The target was the phosphate-specific transport system accessory protein PhoU from Actinomycetota.

Target sequence: MPRKSFHDELDELKRDVLMMGRIARQAIENAVKAVVECDVELAEEVIKMDDRIDLLNYQIEEHAMEIIARQAPVASDLRLCWTTMFIALHLERIGDLAVNMAKGAKRSCPIDGMIAPVGQSISDMGDETLCIFDLCLKAFEERDVELARKLTGMDDVVDRMHRNMFEQLSRHQGNESMQWIGSILLASRFLERVADHCVDIAERIDYLVTGQIPDGREIE

Starting minibinder sequence: SLIALLRHFIRFSEKVIQLFEDFIQQVKDDPENYDLEHIDDSRHYIQFGKDSKAATEIALAKEIALNS

All structures and binding effects described here were computed, not measured.

The first mutant paired the binder swaps F20M and Y45E. Once both were in the sequence, predicted affinity was far lower. On binder helix 1, F20 had rested against the target's G182, L185 and L186. On helix 2, Y45 had lain among target residues H162, F166, L185 and R189, hydrogen-bonding to H162, S188 and the L185 backbone. Burying a carboxylate there was probably costly, but the mutant could not be placed reliably, and neither swap could be blamed alone. The starting design remained the running best.

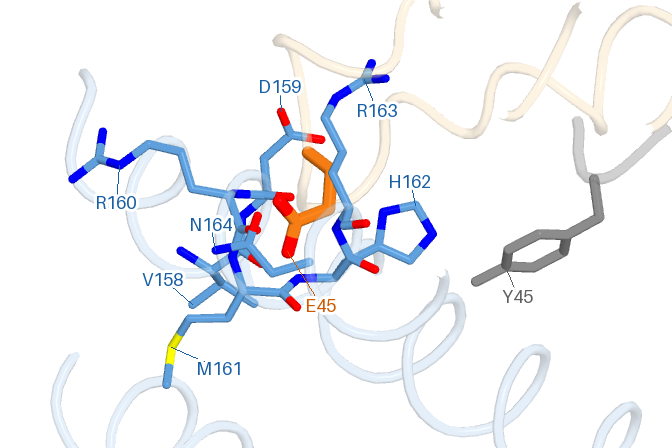
Y45E laid onto the earlier pose, with the old side chain gray, the new one orange and target residues V158 through N164 blue. These views use one predicted model apiece and draw its polar contacts as dashes; a bond that most other predictions lack is treated as absent in the text.

Predicted binding to the target, given F12I, dropped sharply. The binder's F12 ring had reached from helix 1 to the target's F166, L169, S170 and I181. No trustworthy pose emerged with isoleucine, which is still hydrophobic but may have been too short to span that patch.

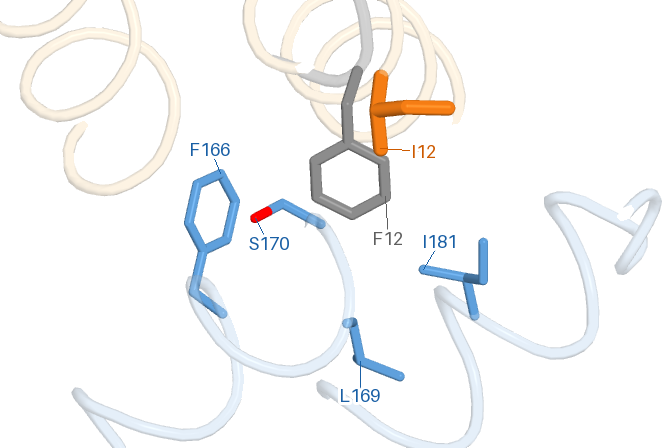
F12I overlaid on the earlier pose, beside target residues F166, L169, S170 and I181.

The Y45D swap seemed to hurt predicted binding, and it left the binder's placement uncertain. Like glutamate, aspartate would bring a negative charge close to the target's F166 and L185. The cost of stripping water from that charge plausibly outweighed any attraction to the target's R189.

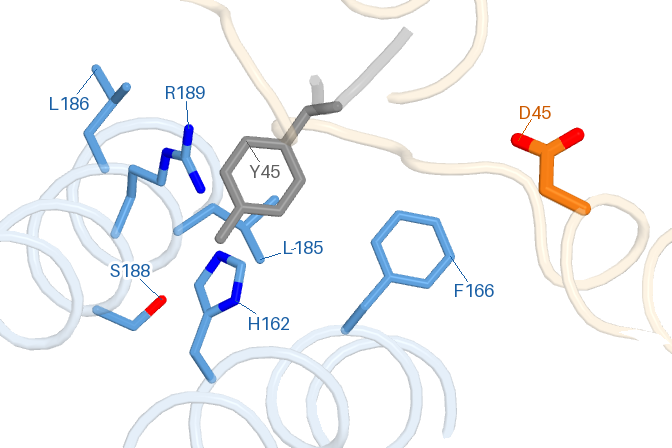
Y45D set on the earlier pose, among target residues H162, F166, L185, S188 and R189.

With F12R and H44Y in the sequence, computed affinity was much lower. Arginine put a charge where F12 had covered a mostly nonpolar patch, while tyrosine enlarged a helix 2 residue that had touched the target's H162 and R189. The loss seen with F12I made position 12 the likelier cause, though there was no dependable pose and H44Y was not tested alone.

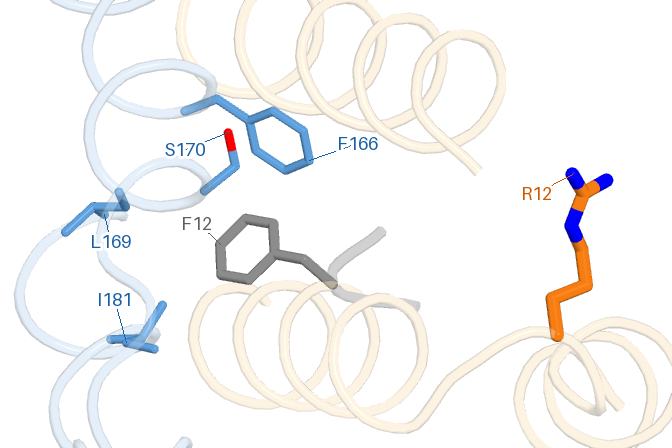
F12R superimposed on the earlier pose, with target residues F166, L169, S170 and I181.

Modelled binding rose greatly with F48M, and this mutant became the running best. The phenylalanine on helix 2 had leaned on the target's R163 and F166. Methionine kept the F166 contact, and the binder's F9 gained one with the target's R171. A flexible side chain may have fitted against F166 more easily than a rigid ring, although the contacts alone did not explain so large a gain.

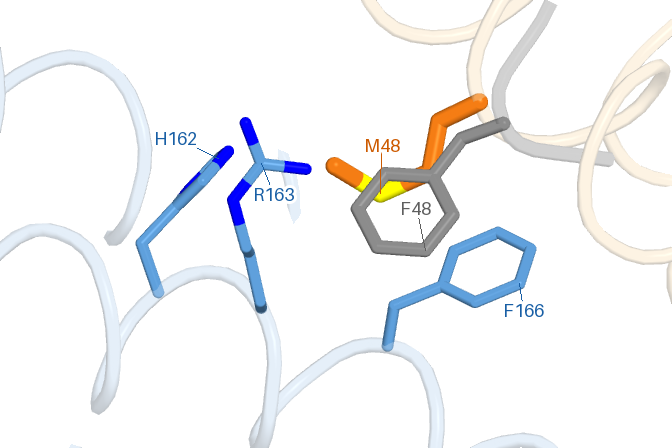
F48M beside target residues H162, R163 and F166.

The F9I swap appeared to help predicted affinity and was carried forward with M48. At this helix 1 position, both side chains touched the target's S170 and R171. With the partners unchanged the reason was unclear, but a compact hydrophobic group may have sat more comfortably against them.

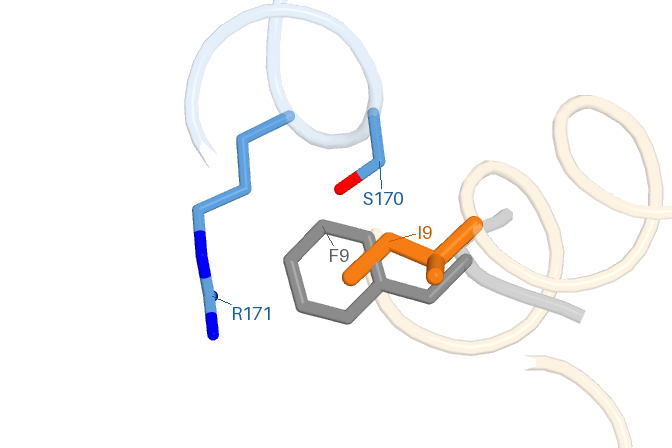
F9I next to target residues S170 and R171.

Once V16D was introduced, expected affinity fell far below that of the running best. Valine on helix 1 had met the target's F166 and L185, whereas aspartate reached only F166. The binder also shifted, and its Y45 no longer nestled against the target's H162. The likely trouble was a charge pressed against two nonpolar side chains that offered it no hydrogen bonds.

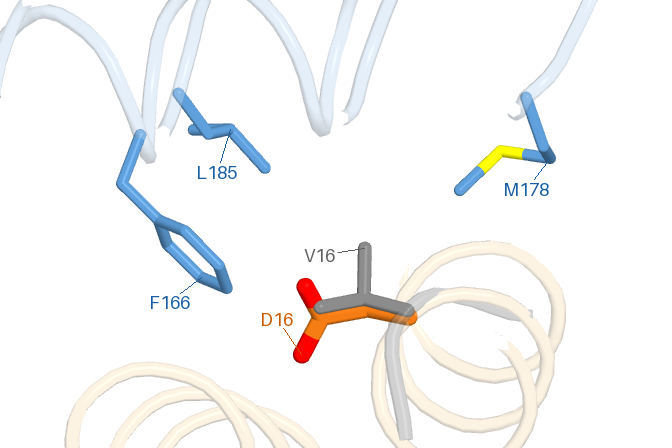
V16D with target residues F166, M178 and L185.

Given I9S and M48N together, computed binding dropped steeply. The binder's I9 had contacted the target's S170 and R171, and its M48 the target's F166, but the replacements could not be located with confidence. Smaller polar residues presumably gave up nonpolar contact on both helices, with each swap's share unknown.

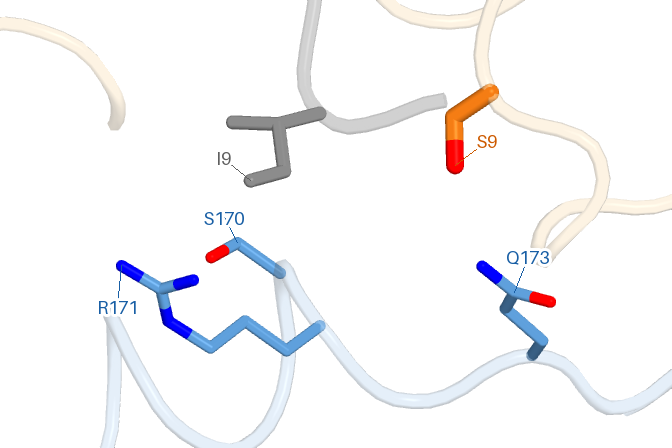
I9S laid over the earlier pose, near target residues S170, R171 and Q173.

The combination of H8T and F20M, both on helix 1, seemed to weaken predicted binding. H8 had hydrogen-bonded to the target backbone at S170 and H172 and rested on Q173, while threonine made only a hydrogen bond to Q173. At position 20, methionine held on to the target's L185 but lost L186. Either loss could have accounted for the decline.

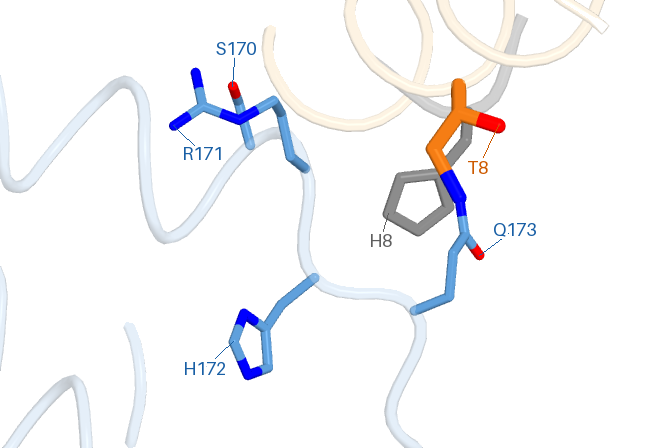
H8T alongside target residues S170, R171, H172 and Q173.

With D41W in place, modelled affinity was far lower. The aspartate on helix 2 had formed salt bridges with the target's R189 and R193. Tryptophan instead lay against the target's L97, R189 and F190, and the bridge from the binder's E37 to R193 disappeared too. The added nonpolar contact apparently could not repay the loss of charge pairing with these arginines.

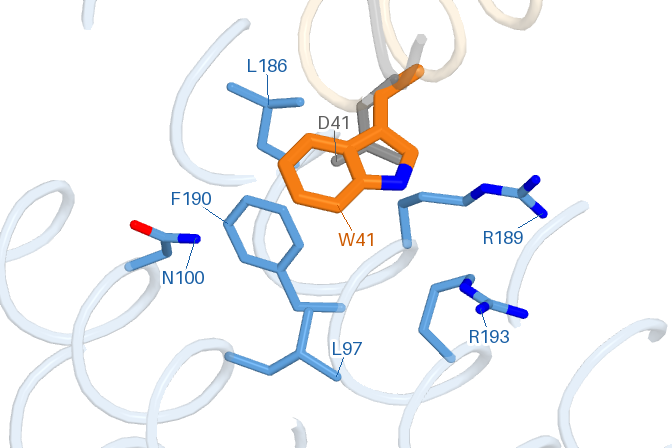
D41W among target residues L97, N100, R189, F190 and R193.

Predicted binding stayed about level with L5Q, and the swap was not kept. Leucine near the start of helix 1 had touched the target's R171. Glutamine found no lasting partner, while the binder's F23 picked up a contact with the target's L186. The leucine contact was probably worth little, or else the two changes offset each other.

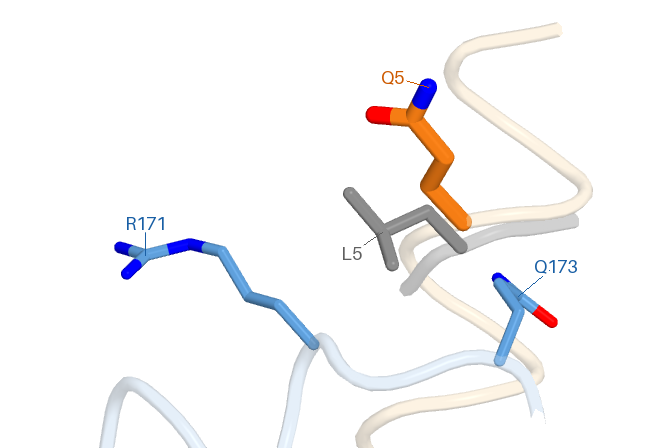
L5Q with target residues R171 and Q173.

The G49W swap seemed to hurt computed binding badly. Glycine on helix 2 had only grazed the target's F166, whereas tryptophan pressed on F166, S170 and L185. The binder's F12 and V16 both lost F166, and its I9 lost the target's R171, although F12 and F23 gained the target's M178 and L186, respectively. The bulky indole appeared to crowd helix 1 off surface it had already covered well.

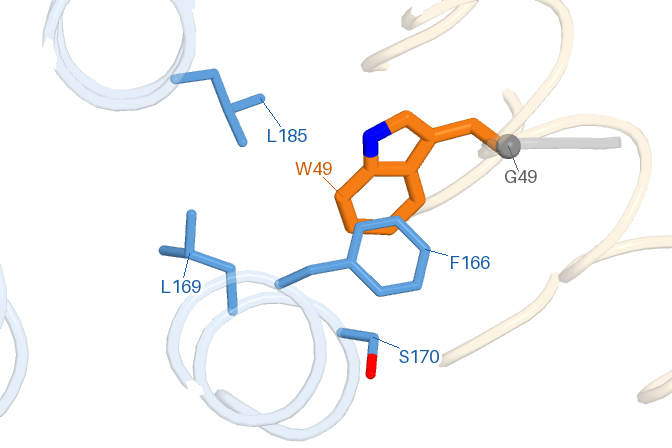
G49W beside target residues F166, L169, S170 and L185.

Once Y45L was in the sequence, predicted affinity was higher, making this mutant the running best. Leucine gave up all of the tyrosine's hydrogen bonds, along with its packing against the target's H162, F166 and R189, and settled on L185 and L186. The neighbouring binder residue H44 gained a hydrogen bond to R189. Set beside the acidic swaps at position 45, this suggested that nonpolar packing mattered more there than the hydroxyl's bonds.

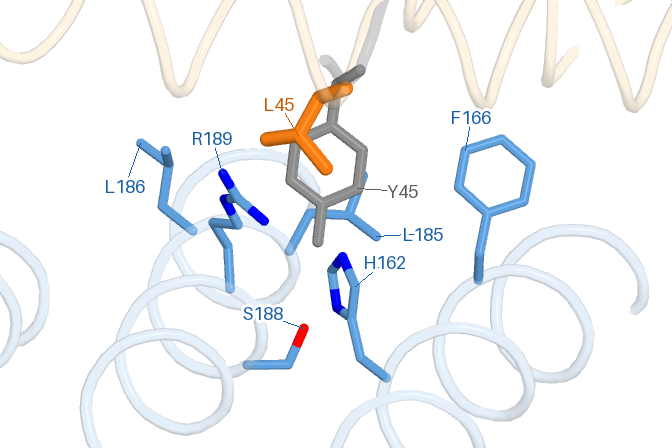
Y45L amid target residues H162, F166, L185, L186, S188 and R189.

Modelled binding, given L19Y and H38L, rose, and both swaps joined the running best. On helix 1, L19 had touched only the target's M178, while the longer tyrosine also reached Q179 and G182. On helix 2, H38 had just brushed the target's N100, while leucine found a nonpolar partner in F190. The binder's F20 and F23 also gained contacts with the target's L185 and L186, respectively, and its D35 hydrogen-bonded to N100. Broader coverage probably helped, but the credit could not be divided between the swaps.

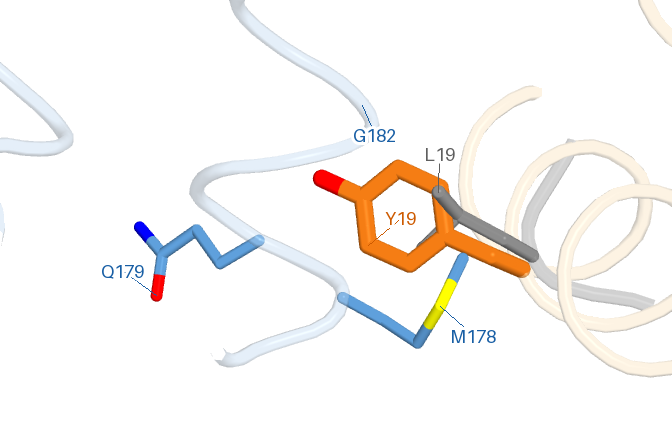
L19Y next to target residues M178, Q179 and G182.

Pairing F23P with S52A appeared to hurt predicted binding. F23 on helix 1 had rested on the target's L186, but proline held no stable contact. On helix 2, alanine touched the target's F166 as serine had. Elsewhere, the binder's F20 lost the target's L185, and its L38 lost F190. Proline lacks the backbone NH that a helix uses and was the more plausible cause, though neither swap was tested separately.

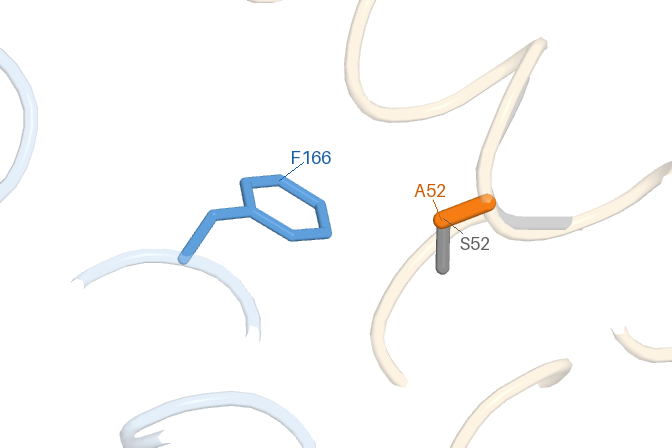
S52A beside target residue F166.

The best design overall carried F9I, L19Y, H38L, Y45L and F48M. It was predicted to bind far better than the starting design, with a confidently modelled interface.

Final sequence: SLIALLRHIIRFSEKVIQYFEDFIQQVKDDPENYDLELIDDSRHLIQMGKDSKAATEIALAKEIALNS

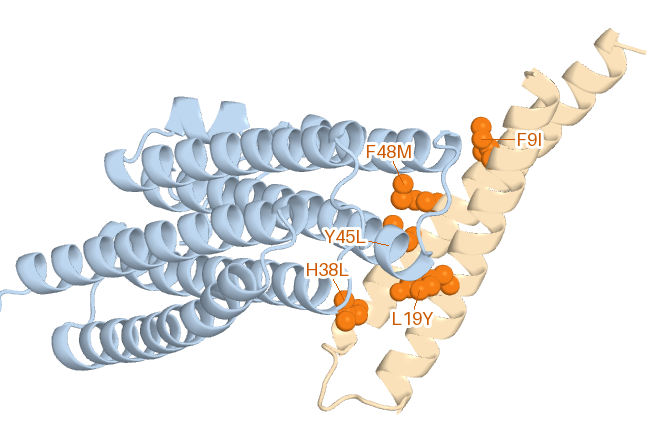
The whole final complex, with the target pale blue, the binder pale orange and side chains that differ from the start as orange spheres.

The predictions favored a binder that covered the target's helical surface around F166, L169, I181, L185 and L186 with well-fitted nonpolar side chains. On binder helix 1, that meant phenylalanine at 12 and a small hydrophobic residue at 16, with F20 and F23 continuing the contact and isoleucine preferred to phenylalanine at 9. On helix 2, leucine at 45 and methionine at 48 outperformed the aromatic residues they replaced. Tyrosine at 19 and leucine at 38 were favored as a pair.

Among polar contacts, the predictions favored an acidic residue at binder position 41, supported by E37, facing the target's R189 and R193. The backbone hydrogen bonds made by the binder's H8 may also have contributed, while position 5 tolerated glutamine. The predictions argued against charge at 16 or 45, a shorter side chain at 12, and tryptophan at 41 or 49. On the weaker evidence of paired swaps, they also discouraged arginine at 12, small polar residues at 9 and 48, methionine at 20 and proline at 23.